Reading a nanobody interface with NrdI, substitution by substitution

The starting design is a 125-residue nanobody modelled against NrdI, the class Ib ribonucleoside-diphosphate reductase assembly flavoprotein from Lactobacillales. All structures here are computer models, and the effects on binding are predicted from them, not measured.

Target sequence: MNLLYISISGNVRSFAKRIQQLSESKHQENPSFPIIQGKEIHDNSSVVQETEPYVVVVPTYLEGGNGIDSGDQEILTESLGDYLDDQTDRTLCLGIIGSGNKNFAHQYCLTAKQYAKRFNLPFLADFELRGNAKEIETIYLMIADLWQETHKIN

Starting binder: EVQLVESGGGLVQPGGSLRLSCAASGFTGIYYTIAWFRQAPGKEREGVSGIRLDSGSTYYADSVKGRFTISSDNAKNTVYLQMNSLRPEDTAVYYCARYGLVPVESVFDFEPLYWGKGTLVTVSS

This is the structural model for those sequences.
Amino acid sequence: MNLLYISISGNVRSFAKRIQQLSESKHQENPSFPIIQGKEIHDNSSVVQETEPYVVVVPTYLEGGNGIDSGDQEILTESLGDYLDDQTDRTLCLGIIGSGNKNFAHQYCLTAKQYAKRFNLPFLADFELRGNAKEIETIYLMIADLWQETHKIN
Amino acid sequence: EVQLVESGGGLVQPGGSLRLSCAASGFTGIYYTIAWFRQAPGKEREGVSGIRLDSGSTYYADSVKGRFTISSDNAKNTVYLQMNSLRPEDTAVYYCARYGLVPVESVFDFEPLYWGKGTLVTVSS
């Protein structure tokens, strides 16, 4: 299964690499555990129709980062939203995972919450910055359970 | 198929107690959060309580703290809401909902994966 993500500061890229490595180790021990393949979306990425189950990871970057404006509008990550908007069958998307910084209070993981509402998809989990080892493991196990619940294996 | 089925609703006098059940089928893991919501006639649906099963962490709305207790029995795939000291304003349809791994203290801010059908609780003399 795939993990579609956009990374601005490298936090989400680090999360994606580490959860992929964990998935490979889990799968080698027990083949019923899914392998997670990271797929980074850039501004120049061509839209490809997804054919396998996936989750989406998006960090939070908002307009008005000076703290004066009420800027809740997404910036820098719009290419991921556009990629999802161009999917003809979003039923393969199991849901949205947010990366955030709790120093931003009510704006914590706001872009991921906005994606969940915009695309009518579940909000699956959150993690801070690049995610610690416990966050990586518990989020992987949640994804694995959800994949088995909704995925039919040949 | 994943399903959540609420039960245990009914008519009870003020000061009485009820225990609601949210039975899950189609999944068995512990890496998720369950929350209870309620909707009174003419009002918006509001969050009541939540439990994150992997940690056991719980959360309660201020209006029910000290009166309601959320718990789980993982062997039965069931989450309970024990409702004590019931008041007429607790009259509502009660729903359970399943989430992913969301913080229980902010669970009501997220969209769930699944909703139950609801069970009616009426508190009246």

Numbering is sequential along each chain and follows no antibody scheme. CDR3 supplies most of the interface. Binder L101 forms a backbone-to-backbone hydrogen bond with target L124, while binder V102, P103, F110 and L113 cover the target's P122 to D126 stretch and nearby helical residues. Binder Y31, in CDR1, rests on target L141 and M142. Binder V2 and F27 lie against target E149, which forms a salt bridge with binder R98.

Each candidate is compared with the parent, meaning the best design so far. Substitutions are always in the binder.

The first candidate is L101→I, at a leucine whose side chain lies against target T138, I139 and M142. Predicted affinity is essentially unchanged, so the parent stays. Isoleucine keeps the backbone bond to target L124 and the packing on T138 and M142, but loses I139. Binder E111 gains a backbone bond to target F123. A similarly sized hydrophobic side chain apparently serves equally well.

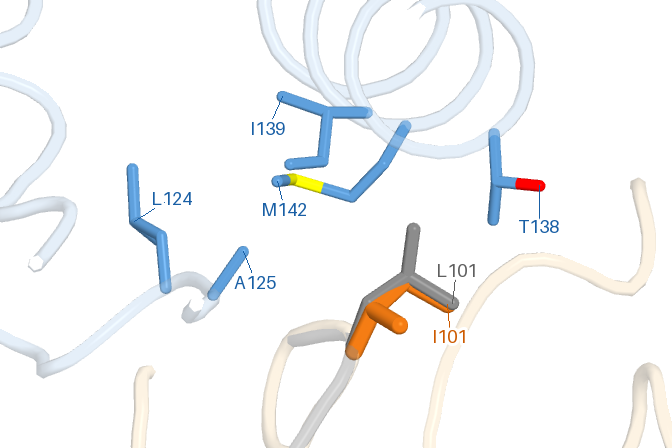
L101→I beside target L124, T138, I139 and M142, with the old side chain gray, the new one orange and target residues blue. These views use one predicted model apiece and draw its polar contacts as dashes; the text counts only contacts that most of the models share.

Next come F27→L, Y31→R, R98→Q and L113→K together. F27 and R98 contact target E149, Y31 covers target L141 and M142, and L113 sits on target P122, L124 and L146. Predicted affinity decreases sharply, and the candidate is dropped. It has no reliable modelled pose. Placing charges against hydrophobic patches and removing a salt bridge could each be costly, but their effects cannot be separated here.

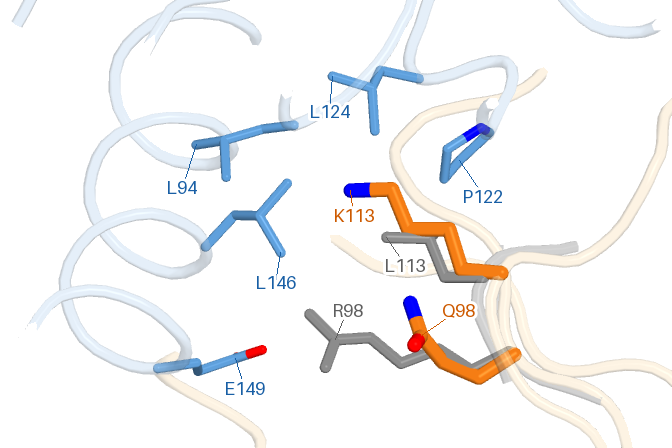
L113→K and R98→Q laid onto the parent's pose, near target P122, L124, L146 and E149.

L101→S revisits the leucine on target T138, I139 and M142. This is predicted to impair binding, and leucine stays. The model cannot place the binder with confidence. Serine could still make the backbone bond, so the likely problem is that its small polar side chain cannot replace the hydrophobic packing.

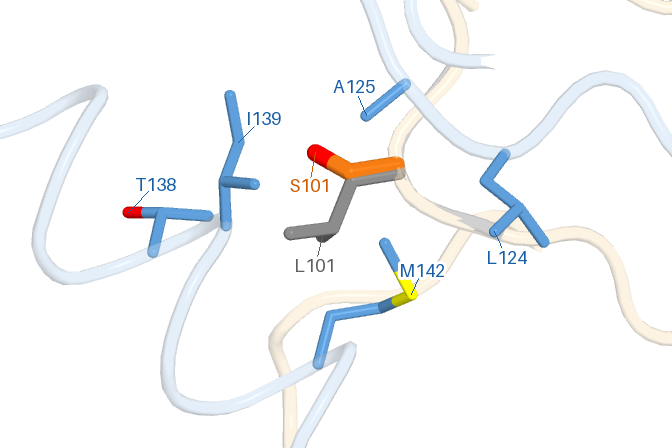
L101→S with target L124, T138, I139 and M142.

L113→M replaces the leucine on target P122, L124 and L146. The predicted effect is neutral, and the parent is retained. Methionine reaches the same residues, and binder L101 adds a contact with target A125. This nonpolar patch seems to accept a flexible hydrophobic chain as readily as a branched one.

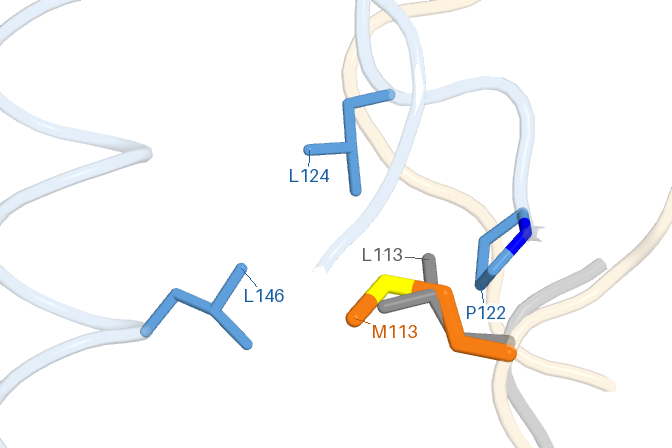
L113→M with target P122, L124 and L146.

R98→S changes only the arginine paired with target E149. This candidate is predicted to bind worse and is set aside. No dependable pose emerges. Serine has neither the reach nor the charge to pair with the glutamate, which suggests that the salt bridge helps anchor the binder.

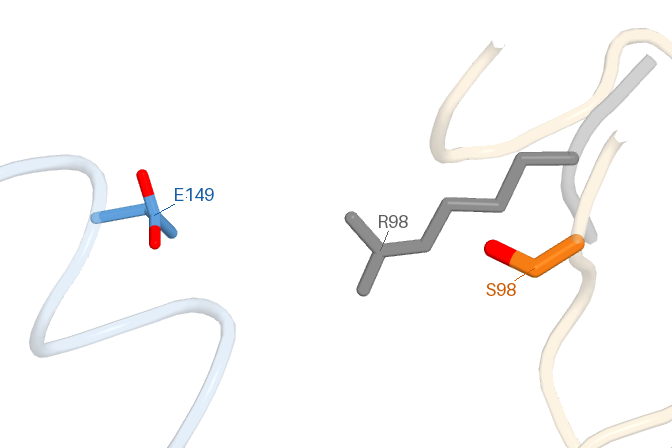
R98→S with target E149.

Y114→I alters a tyrosine that only grazes target L146, E149 and T150. Predicted affinity stays about level, so tyrosine remains. Isoleucine makes no lasting target contact, while binder E111 gains a backbone bond to target F123. In this parent, the tyrosine seems to contribute little.

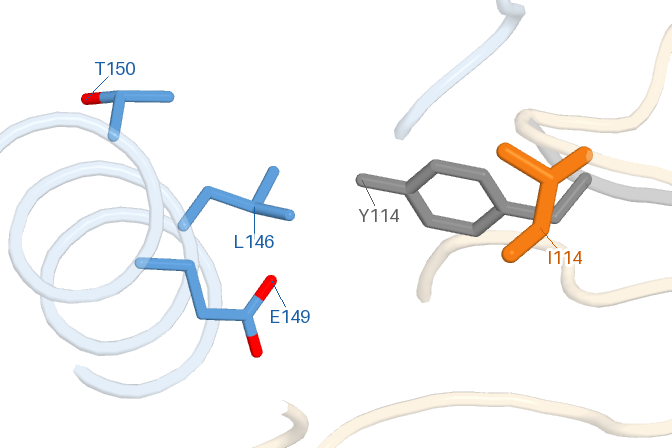
Y114→I with target L146, E149 and T150.

G29→Y and R98→G are tested together. G29 brushes target D145, and R98 makes the E149 salt bridge. The predicted effect is negative, and neither is kept. The pose is uncertain. Losing the arginine could suffice, as it does with serine, so little can be concluded about tyrosine at 29.

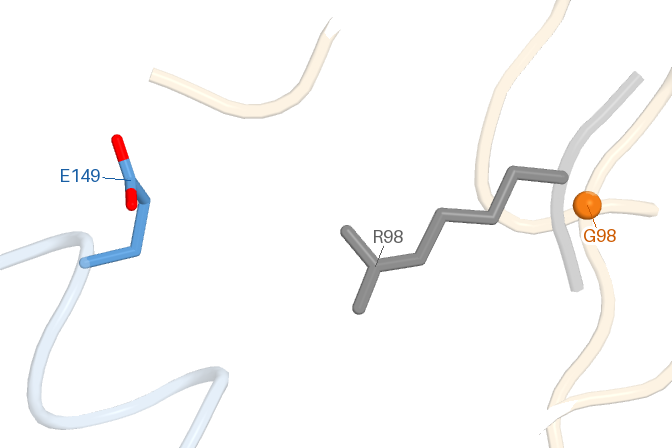
R98→G with target E149.

E111→K reverses the charge of a residue in marginal contact with target P122 and F123. It is predicted to improve binding, and this candidate becomes the parent. Lysine lies along target N120 and hydrogen-bonds to its backbone, and binder L101 gains target A125. A plausible reason is that lysine can donate a hydrogen bond to a backbone carbonyl, which a charged glutamate cannot.

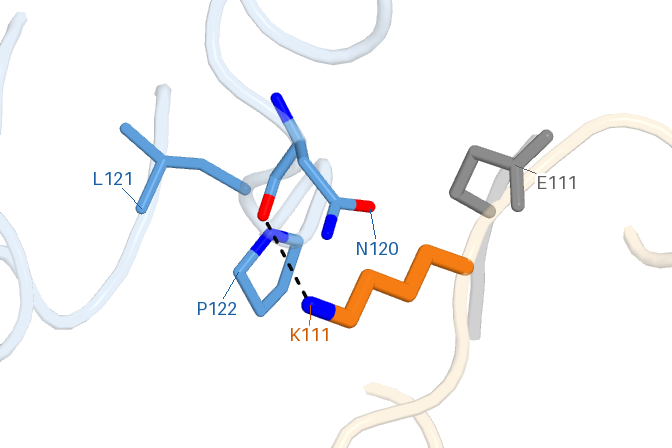
E111→K with target N120, L121 and P122.

F27→L now appears alone, replacing the ring against target E149. Predicted affinity hardly moves, and the parent keeps phenylalanine. Leucine makes the same contact, so covering the glutamate's side chain apparently does not require an aromatic ring.

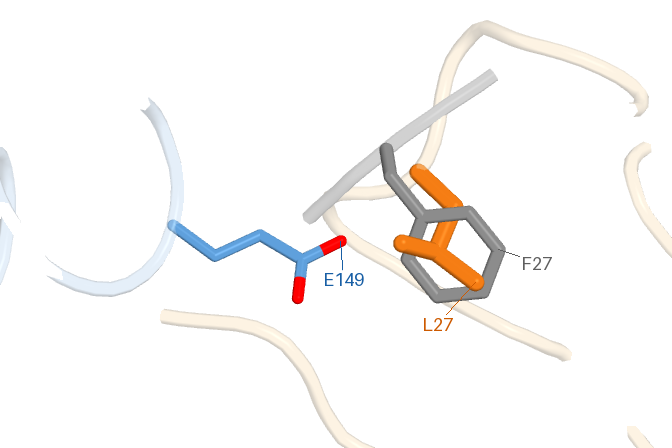
F27→L with target E149.

The next candidate combines T28→S and G100→A. T28 has no persistent target contact, and G100 only skims target L124 and M142. Predicted affinity increases, and both pass into the new parent. The alanine packs against L124 and M142, and the serine lightly touches target D145, while binder L113 loses target L124. A methyl group filling a small hydrophobic gap is an attractive explanation, although neither substitution is tested alone.

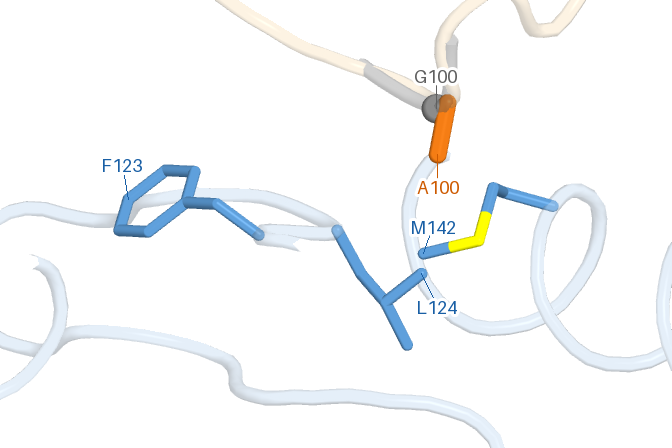
G100→A with target F123, L124 and M142.

R98→K and A100→L change the partner of target E149 and the alanine on target L124 and M142. Predicted affinity is much lower, so the parent stands. No convincing pose is found. Leucine may overfill the space at 100, or lysine, despite its charge, may lack arginine's reach and hydrogen-bonding geometry.

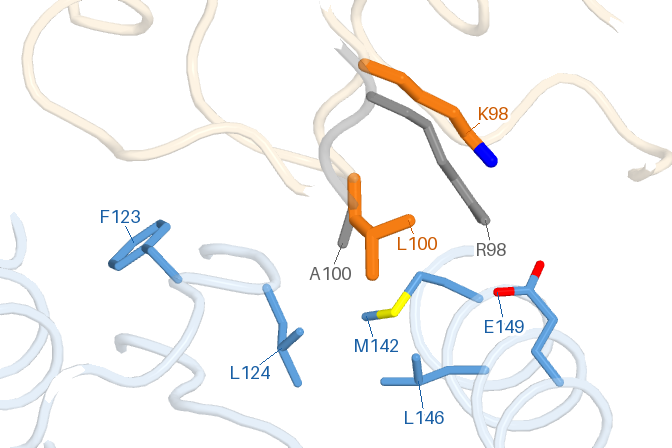
A100→L and R98→K with target L124, M142, L146 and E149.

F27→L is then paired with L101→R. F27 touches target E149, and L101 lies on target A125, T138, I139 and M142. The pair is predicted to impair binding severely and is discarded. Arginine keeps the backbone bond, A125 and T138, but loses I139 and M142, and L27 has no steady contact. Binder Y31 also loses M142, and the R98 salt bridge disappears. Since F27→L alone is neutral in the preceding parent, the likelier cause is a long, charged side chain on a mostly nonpolar patch.

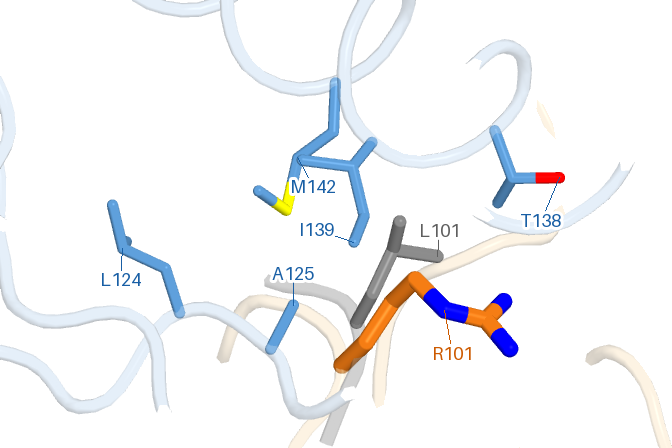
L101→R with target L124, T138, I139 and M142.

Another candidate carries S28→N, Y31→Q, K111→Y and L113→A. In the parent, S28 grazes target D145, Y31 covers target T138, L141 and M142, K111 now only brushes target N120, and L113 rests on target P122. It is predicted to bind far worse and is not kept.

The pose shifts. N28 and Q31 make no stable contacts, A113 scarcely reaches the target, and Y111 settles on N120 and P122. Binder V2 gains target D145, and binder F110 gains target A116 and K117. Meanwhile, target E149 loses the F27 packing, the R98 salt bridge and a hydrogen bond that Y114 makes in this parent. Reduced hydrophobic bulk at 31 and 113 may let the binder slip, though no single substitution can be blamed.

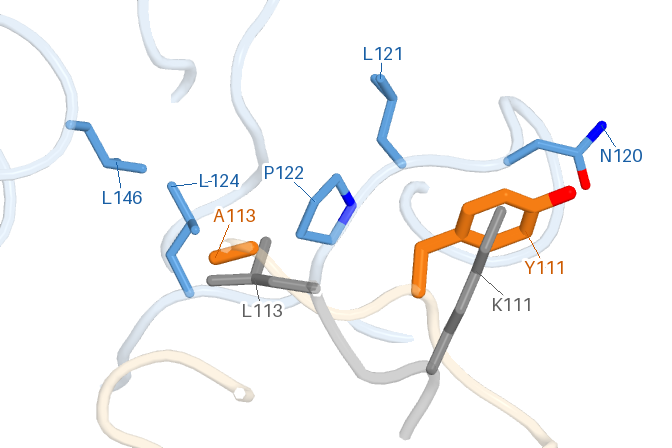
K111→Y and L113→A with target N120, P122, L124 and L146.

R52→Y, R98→D, L101→V and F110→R arrive together. R52, in CDR2, is just within reach of target T138, R98 pairs with target E149, L101 occupies the patch around target M142, and F110 lies on target K113 and F123. The predicted effect is strongly negative, leaving the parent in place. The model gives no trustworthy pose. Like charges may contribute, with aspartate near E149 and arginine near K113, but the individual costs are unknown.

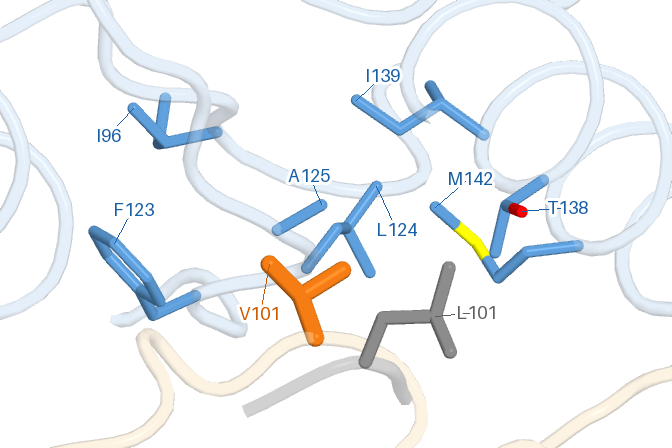
L101→V laid onto the parent's pose, near target L124, T138, I139 and M142.

V102→P, V104→L, S106→T and F110→Y all fall in CDR3. V102 touches target F123, F110 touches target K113 and F123, and the other two have no regular target contact. Predicted affinity is higher, and the whole set enters the parent. P102 and Y110 keep their predecessors' contacts, while L104 and T106 stay off the target. Binder P103 gains F123, but binder L101 loses target A125, T138 and I139. These contacts do not clearly explain the gain. Proline might stiffen the loop in a suitable shape, but the credit belongs to the group.

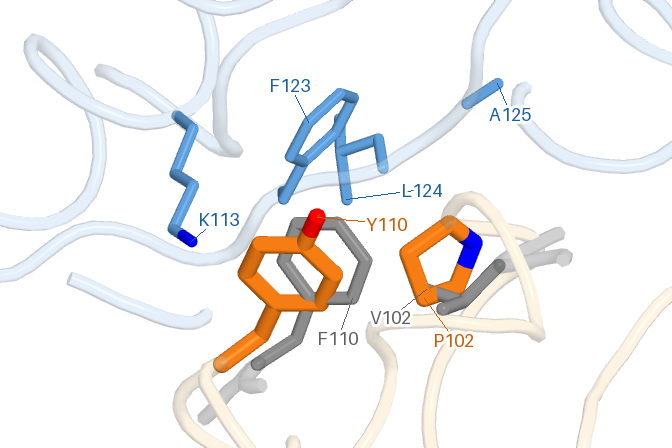
V102→P and F110→Y with target K113 and F123.

A100→I, L101→Y, D109→A and Y110→W make up another candidate. A100 sits on target L124 and M142, L101 bonds to the L124 backbone and touches M142, D109 forms a salt bridge with target K113, and Y110 covers K113 and F123. Predicted affinity decreases steeply, and none is adopted. The binder cannot be placed reliably. Larger side chains may crowd the interface, and alanine cannot supply the salt bridge, but these causes remain entangled.

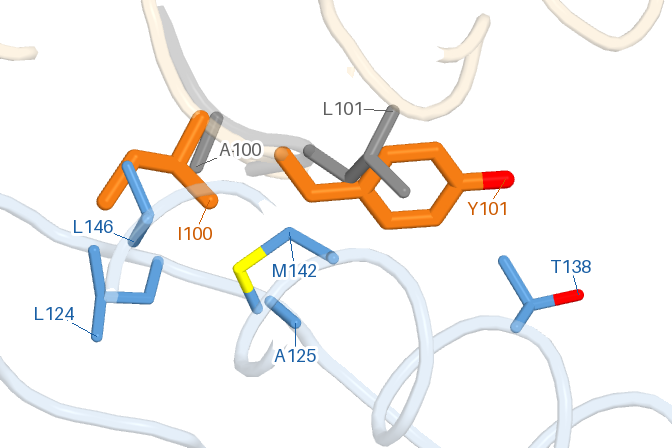
A100→I and L101→Y laid onto the parent's pose, near target L124, T138, M142 and L146.

The best design overall carries T28→S, G100→A, V102→P, V104→L, S106→T, F110→Y and E111→K. It is predicted to bind far better than the start, with a confidently modelled interface.

Final binder: EVQLVESGGGLVQPGGSLRLSCAASGFSGIYYTIAWFRQAPGKEREGVSGIRLDSGSTYYADSVKGRFTISSDNAKNTVYLQMNSLRPEDTAVYYCARYALPPLETVFDYKPLYWGKGTLVTVSS

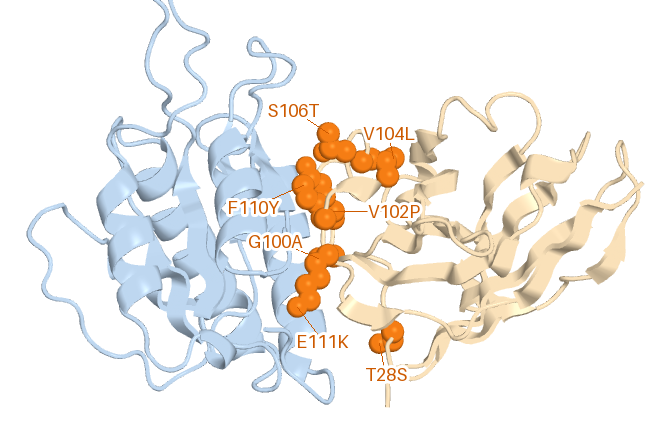
The final complex, with the target pale blue, the binder pale orange and side chains that differ from the start as orange spheres.

For this target, the predictions favor a hydrophobic center flanked by salt bridges. Around target L124 and M142, they favor a small alanine at binder position 100 and leucine or isoleucine at 101, with the backbone bond to L124 intact. Target F123 is covered by binder P102, P103 and an aromatic ring at 110. Binder Y31 covers target L141 and M142, and leucine or methionine at 113 suits target P122. At the edges, the preferred arrangement has binder R98 paired with target E149, supported by binder F27 and Y114, binder D109 paired with target K113, and lysine at 111 beside target N120.

The clearest things to avoid are giving up R98 and putting a small polar or charged residue at 101. Bulky residues at 100, and polar or very small replacements at 31 and 113, also accompany large predicted losses, though only in combination with other substitutions.